User: The target is an archaeal transcription regulator PadR N-terminal domain-containing protein, possibly one domain of it: MDKKEFSTKYMSKEMRRMIFKLMLLSEIKEKKRYPYELIELMATQKAAFIGSKKDEIKNDIYNIIRGLEKSGYVKIVSSNGRKQDKKYYKITPQGRAALLKSKKLMLSYMKELVRLVK

The starting minibinder is: DLYEKLSKKNRKLVKKILRKMYNLLVKVFNNFDDDDEDEIMEAVMEVEEEIVEDLENLDEEDREKVIEVLREMLEELKKKLMKVLDIDDDD

A model of the two together, with the target as the first chain:
């Protein structure tokens, strides 16, 4: 069992981590993106929301993108055979469905908790 | 159910905290496309401070019970979300 104190930081951290993954997928939905572009977007525009430093965001983003690709939610769409060229990722139909379903799930679950917990 | 075993006072606090989290989530999702980073950040910080204050007003025993209930509820949401997204969660 994790001995770390369950504080409001932990609870807010878990919520923000779930939302962060959805934000990342939403950015790729808007247009194809390469990983460093996503790091800059999240570090400059969303850093305060996630409460993380740029280096921590970088590692998280690479890991999340790799997981999204393995799950079929994004795919690589640009490669010219040179290793230094940027690898762009584009959202797939499955990724769009997962994004919509995840937003609905979070909102409906939280709404029902507030309503039904007595 | 851990929630049902809480005192009336502590159940009311859990509900208050969940409502704050829900309202924040609605605000964040409504502003995904707005690029109003400062407004979202202020809302997140305000809600976090309110939740910390609410929990710190409890004695240690009640705080631990309330936190455990909230953790269980959020872990269940996390499990449901991972089924949809199928993504490993690295710390």
């Amino acid at each position: 069992m994790d001995k770390k104190e369950f504080s409001t930081k932990y609870m807010s951290k878990e919520m923000r981590r779930m939302i962060f993954k959805l934000m990342l997928l939403s950015e790729i939905k808007e247009k194809k993106r390469y990983p460093y572009e996503l790091i800059e977007l999240m570090a400059t525009q969303k850093a305060a929301f996630i409460g993380s430093k740029k280096d921590e965001i970088k590692n998280d983003i690479y890991n999340i993108i790799r997981g999204l690709e393995k799950s079929g939610y994004v795919k690589i769409v640009s490669s010219n055979g040179r290793k230094q060229d940027k690898k762009y990722y584009k959202i797939t139909p499955q990724g769009r469905a997962a994004l919509l379903k995840s937003k609905k799930l979070m909102l409906s679950y939280m709404k029902e908790l507030v309503r039904l917990v007595k | 159910d851990l929630y049902e075993k809480l005192s009336k006072k502590n159940r009311k606090l859990v509900k208050k905290i969940l409502r704050k989290m829900y309202n924040l989530l609605v605000k964040v999702f409504n502003n995904f496309d707005d690029d109003d980073e400062d407004e979202i950040m202020e809302a997140v910080m305000e809600v976090e401070e309110e939740i910390v204050e609410d929990l710190e007003n409890l004695d240690e025993e009640d705080r631990e019970k309330v936190i455990e209930v909230l953790r269980e509820m959020l872990e269940e949401l996390k499990k449901k979300l991972m089924k949809v997204l199928d993504i490993d969660d690295d710390d």

Where do they meet?

Expert: Along a largely helical target surface rich in methionine and leucine, with charged residues nearby. The binder's first and third helices supply most of the packing. The structures, and every gain, loss or tie described here, are computed estimates rather than measurements.

User: Would R19T with L81Y hurt how this binder sticks?

Expert: No, likely no real effect. In helix 1, Thr19 only grazes target Val114, where arginine packs. In helix 3, Tyr81 keeps much of leucine's packing, trades target Leu105 for Lys21 and Leu22, and hydrogen-bonds to the target's Met18 backbone. Gains and losses may cancel, and neither mutation is kept.

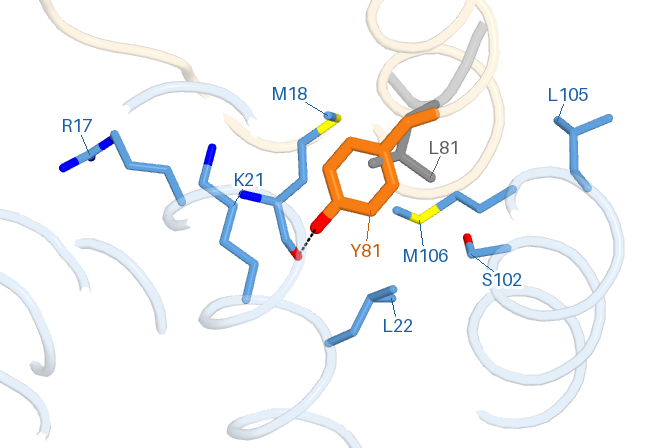
L81Y near target Met18, Lys21 and Leu22, with the old side chain gray, the new orange and target residues blue. Here and below, any dashes link polar atoms that lie close in one sampled model; the text counts only contacts that most of the models share.

User: Does K15Y make it stickier?

Expert: Yes, it is predicted to be stickier. In helix 1, lysine merely brushes target Val114 and Val117, whereas tyrosine rests against both and Lys118. The ring probably covers this nonpolar patch better. Despite some lost helix 3 contacts, this becomes the baseline.

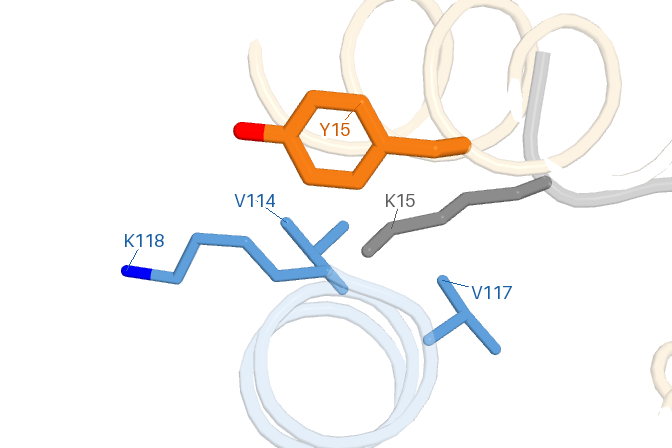
K15Y beside target Val114, Val117 and Lys118.

User: Describe the consequence of Y15H, D38E and L85A.

Expert: Decline, predicted to be steep. No reliable pose emerges to explain it. Binder Asp38 has little contact to lose, so I suspect the loss of Tyr15's packing, or Leu85's against target Leu22 and Ser102.

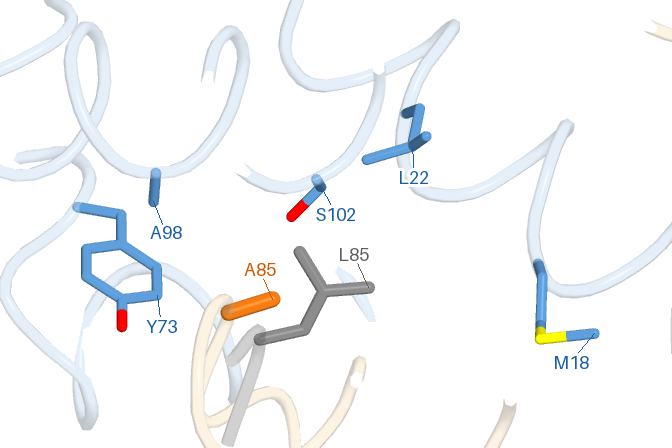
L85A near target Leu22, Tyr73 and Ser102.

User: Judge L77Y with D91N: does binding drop?

Expert: Yes, predicted binding drops. Helix 3's Leu77 sits against target Met15, Tyr109 and Met110. With tyrosine the binder repositions, exchanging target Tyr109 for Met11 and Phe49. Binder residue 91 makes no lasting contact either way.

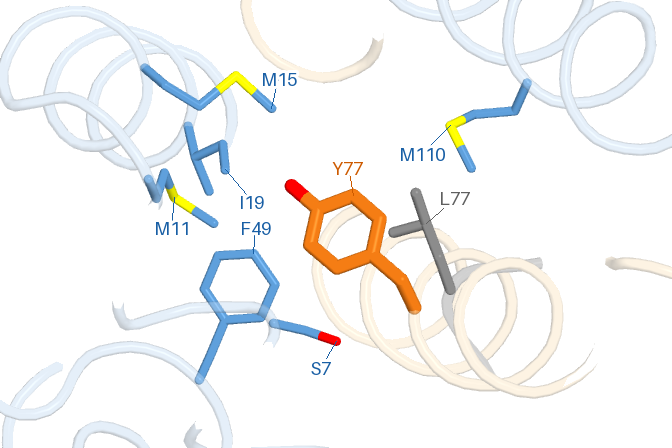
L77Y near target Met11, Met15 and Phe49, with the old binder overlaid on the new pose.

User: Does L77Y alone bind more tightly than the baseline?

Expert: No, modelled binding is weaker. The pose shifts again, with Tyr77 against target Met15, Phe49 and Met110. This step isolates the mutation and suggests the ring is too bulky for leucine's place.

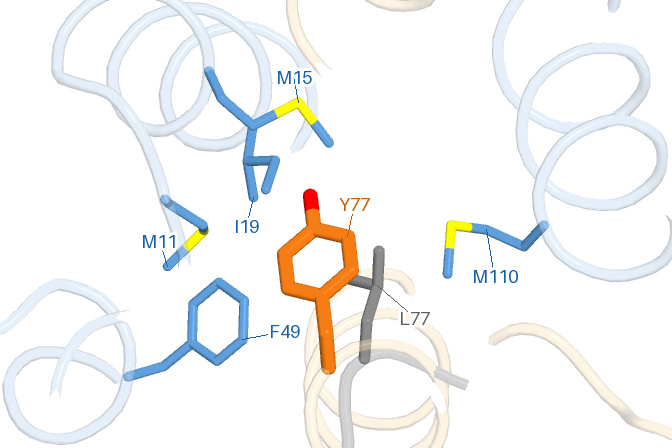
L77Y near target Met15, Phe49 and Met110, with the old binder overlaid on the new pose.

User: What's the outcome of E48Q?

Expert: A large predicted reduction, with no dependable pose. Helix 2's Glu48 hydrogen-bonds to target Ser12 and forms a salt bridge with target Arg16. Glutamine is similar in size but neutral, so the charge appears crucial.

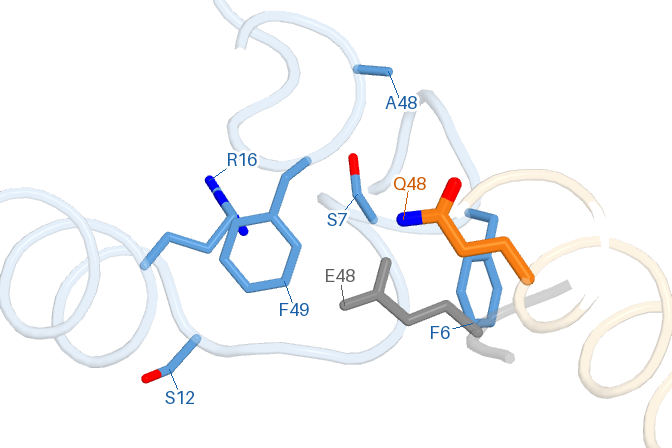
E48Q beside target Ser12 and Arg16.

User: Would E56R, M73D and V84M hurt?

Expert: Yes, they're predicted to hurt, and the binder sits differently. Position 73 loses target Tyr109 and Leu113, position 84 moves from target Tyr73 and Lys101 to Met23 and Phe49, and Arg56 finds no stable partner. Aspartate in a nonpolar spot is one plausible cause.

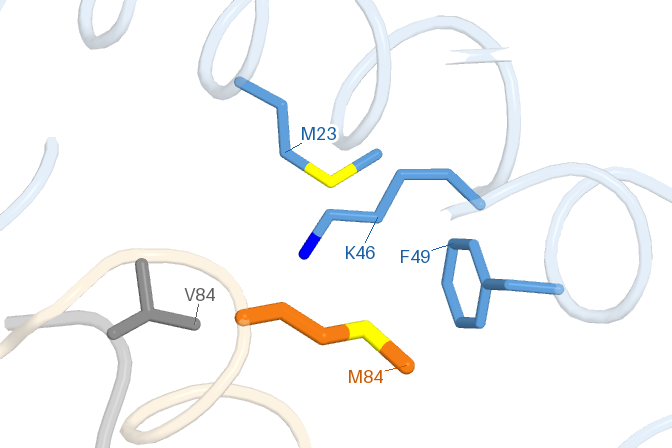
V84M near target Met23 and Phe49, with the old binder overlaid on the new pose.

User: Do M82K and D88I make it stickier?

Expert: No, it should be about equally sticky. Lys82 gives up methionine's contact with target Met18, while Ile88 swaps a salt bridge to target Lys70 for packing against target Lys21, Leu68 and Tyr73. The baseline stays.

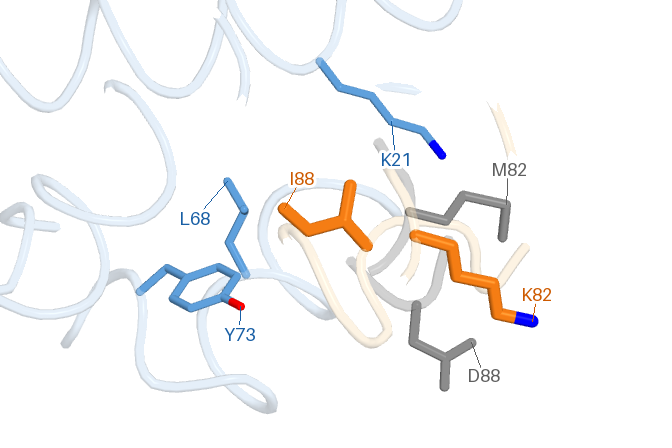
D88I and M82K with target Lys21, Leu68 and Tyr73, the old binder overlaid on the new pose.

User: Give me a verdict on D33L, R71Q and D89L.

Expert: Decline, and a large one in the prediction, leaving the pose uncertain. The leucines cannot form the salt bridges from Asp33 to target Lys29 or from Asp89 to target Arg17 and Lys21. That may matter, though so may replacing Arg71, which hydrogen-bonds to target Ser7.

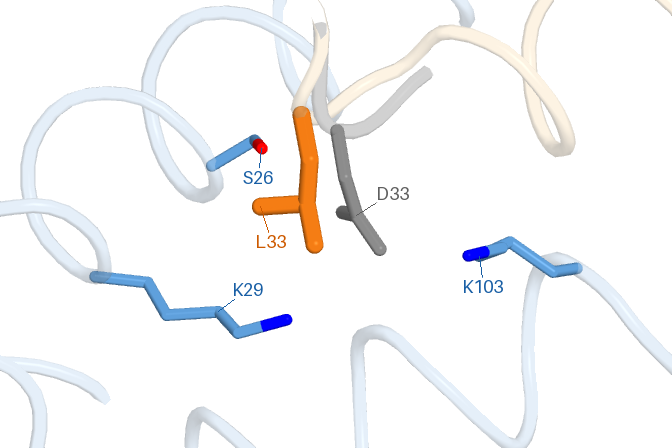
D33L near target Lys29 and Lys103, with the variant overlaid on the earlier pose.

User: Does binding drop with L25I, I67Y and R71M?

Expert: Yes, it is expected to drop. Ile25 adds target Leu107 to its neighbors, Tyr67 gains a hydrogen bond to the target's Ser7 backbone, and Met71 loses arginine's bond to that serine. Binder Asp33 also loses its salt bridge. These mixed changes single out no cause.

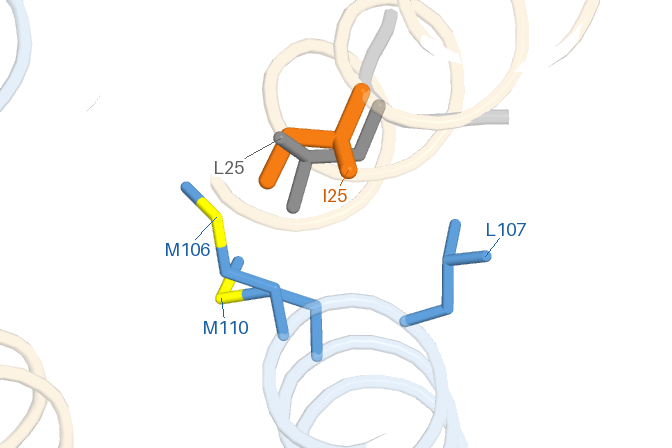
L25I beside target Met106, Leu107 and Met110.

User: Does R19A with L77Y bind more tightly?

Expert: No, computed binding is weaker. Binder position 19 has little contact before or after, while Tyr77 meets target Phe49 and Met110 in a changed pose, echoing L77Y alone.

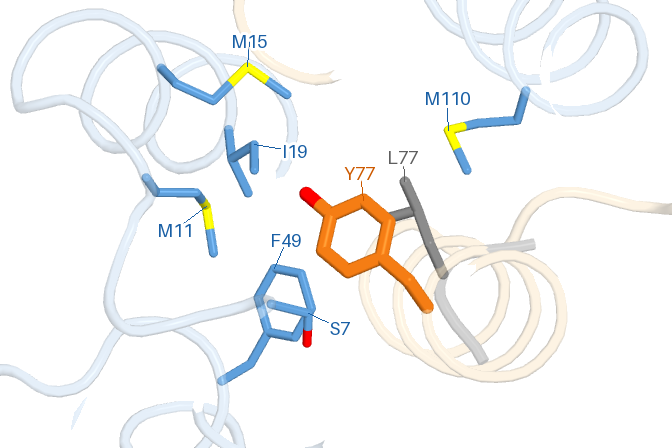
L77Y near target Phe49 and Met110, with the old binder overlaid on the new pose.

User: What comes of Y22E with K78N?

Expert: A predicted reduction. Glu22 replaces a ring lying against target Leu107, Met110 and Lys111, and loses the leucine contact. Asn78 touches target Met18 but forfeits lysine's salt bridge with target Glu14. Either could be responsible.

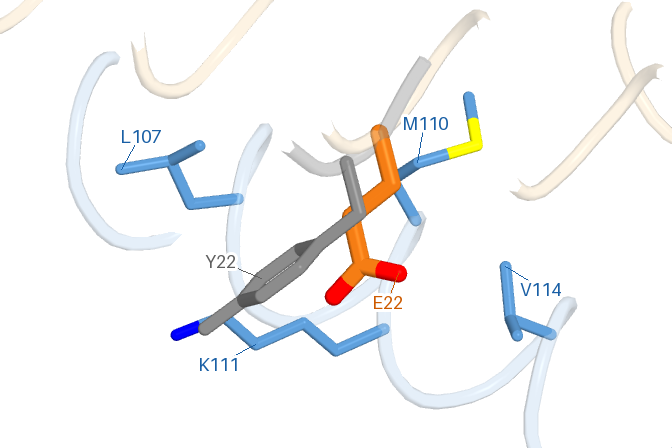
Y22E near target Leu107, Met110 and Lys111.

User: Would E37L with I67E hurt?

Expert: No, it should actually help. In helix 2, Leu37 keeps the packing against target Met23 and Glu27, adds Met42, and probably relieves repulsion from that glutamate. Glu67 hydrogen-bonds to target Thr8, which isoleucine hardly reaches. Both join the baseline, with their separate shares unknown.

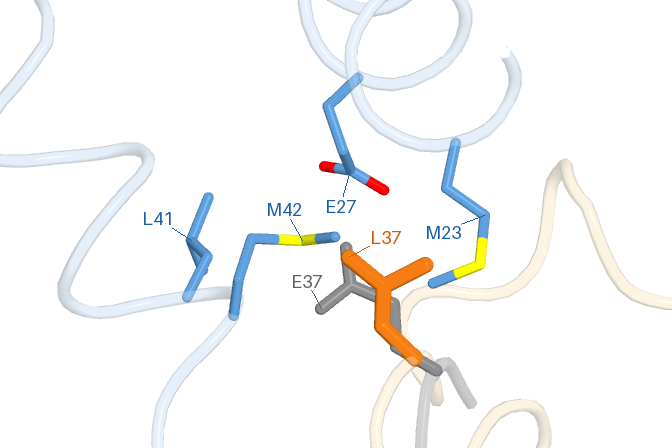
E37L beside target Met23, Glu27 and Met42.

User: Do V52D and D91N make it stickier?

Expert: No, less sticky by prediction. Both positions have marginal contact at most, but binder Glu48 loses its hydrogen bond to target Ser12, and binder Met45 leaves target Phe49. The new charge may disturb helix 2's fit.

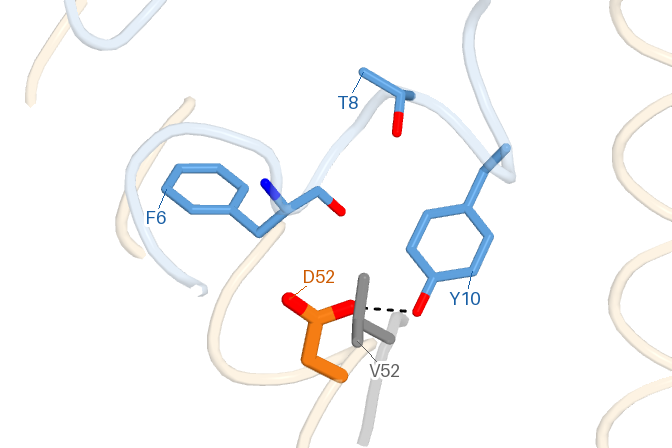
V52D near target Phe6 and Thr8.

User: Sum up V44Y, V47F and M82K.

Expert: Improvement, as modelled. Tyr44 retains valine's contacts with target Arg16 and Phe49, adds Ile19, and hydrogen-bonds to the target backbone at Ser12 and Arg16. Phe47 just skims target Met15, and Lys82 has no steady partner. Tyrosine looks the likeliest contributor, though this step doesn't isolate it. All three are kept.

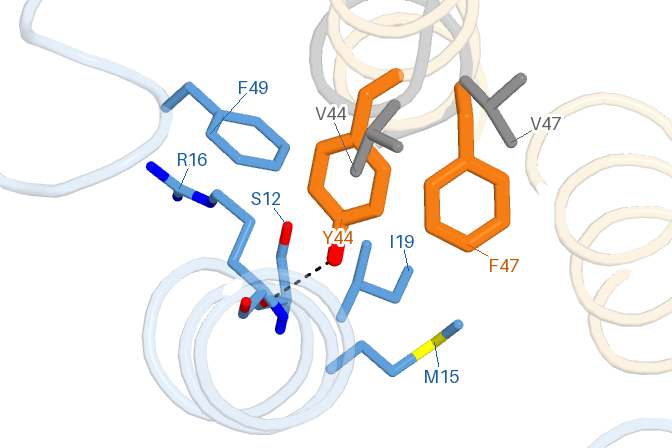
V44Y and V47F near target Ser12, Met15, Arg16 and Ile19.

User: Judge V52D with L81V: does binding drop?

Expert: Yes, predicted binding falls sharply, and no convincing pose remains. In the baseline, Val52 touches target Thr8, and Leu81 nestles among target Met18, Ser102, Leu105 and Met106. Valine may underfill that space, compounding any cost of Asp52.

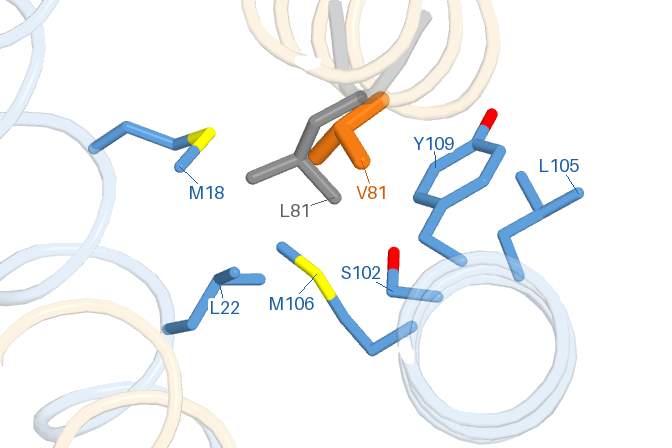
L81V among target Met18, Ser102, Leu105 and Met106.

User: Does F32S with L77Y bind more tightly than the baseline?

Expert: No, it is predicted to be far weaker, without a trustworthy pose. Small, polar serine probably cannot replace Phe32's packing against target Leu22, Met23, Ser26 and Lys103, and L77Y is already unfavorable alone.

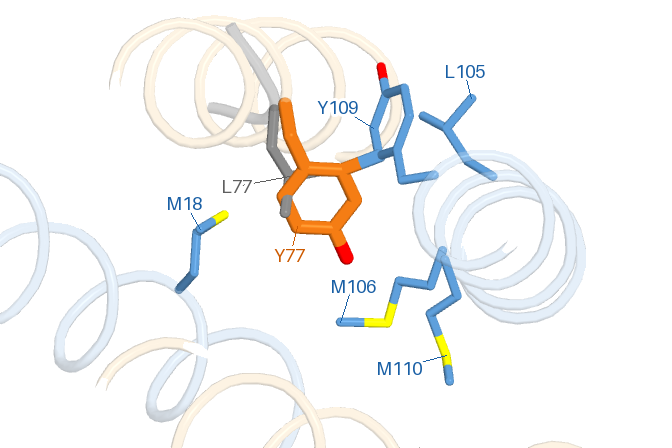
L77Y near target Met18, Met106 and Tyr109.

User: Which design comes out best overall?

Expert: The one carrying K15Y, E37L, V44Y, V47F, I67E and M82K, predicted to bind far better than the start, with a confidently modelled interface: DLYEKLSKKNRKLVYKILRKMYNLLVKVFNNFDDDDLDEIMEAYMEFEEEIVEDLENLDEEDREKVEEVLREMLEELKKKLKKVLDIDDDD

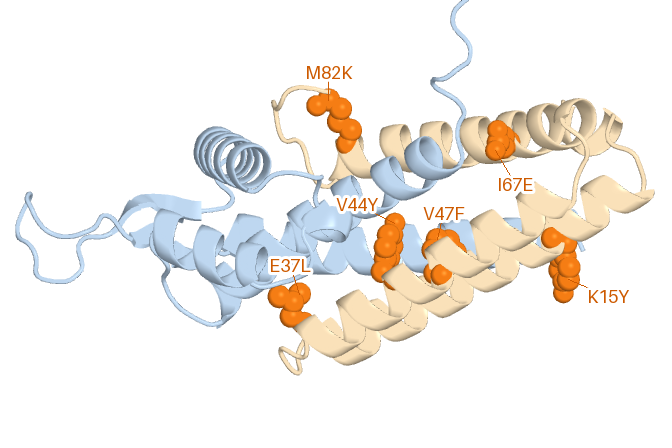
The final complex, with the target pale blue, the binder pale orange and changed side chains as orange spheres.

User: What does this target want from a binder?

Expert: The predictions favor a hydrophobic binder face built from Tyr22, Leu25, Phe29 and Phe32 in helix 1 and Met73, Leu77 and Leu81 in helix 3. Single mutations support tyrosine at 15, leucine at 77, and a negative charge at 48 facing target Arg16. Combined mutations suggest tyrosine at 44, a nonpolar residue at 37 and a hydrogen-bonding one at 67, along with keeping the salt bridges of binder Asp33, Lys78 and Asp89.

They argue against tyrosine at 77 and glutamine at 48. Less certainly, they disfavor aspartate at 52 or 73, glutamate at 22, and smaller side chains at 32, 81 or 85.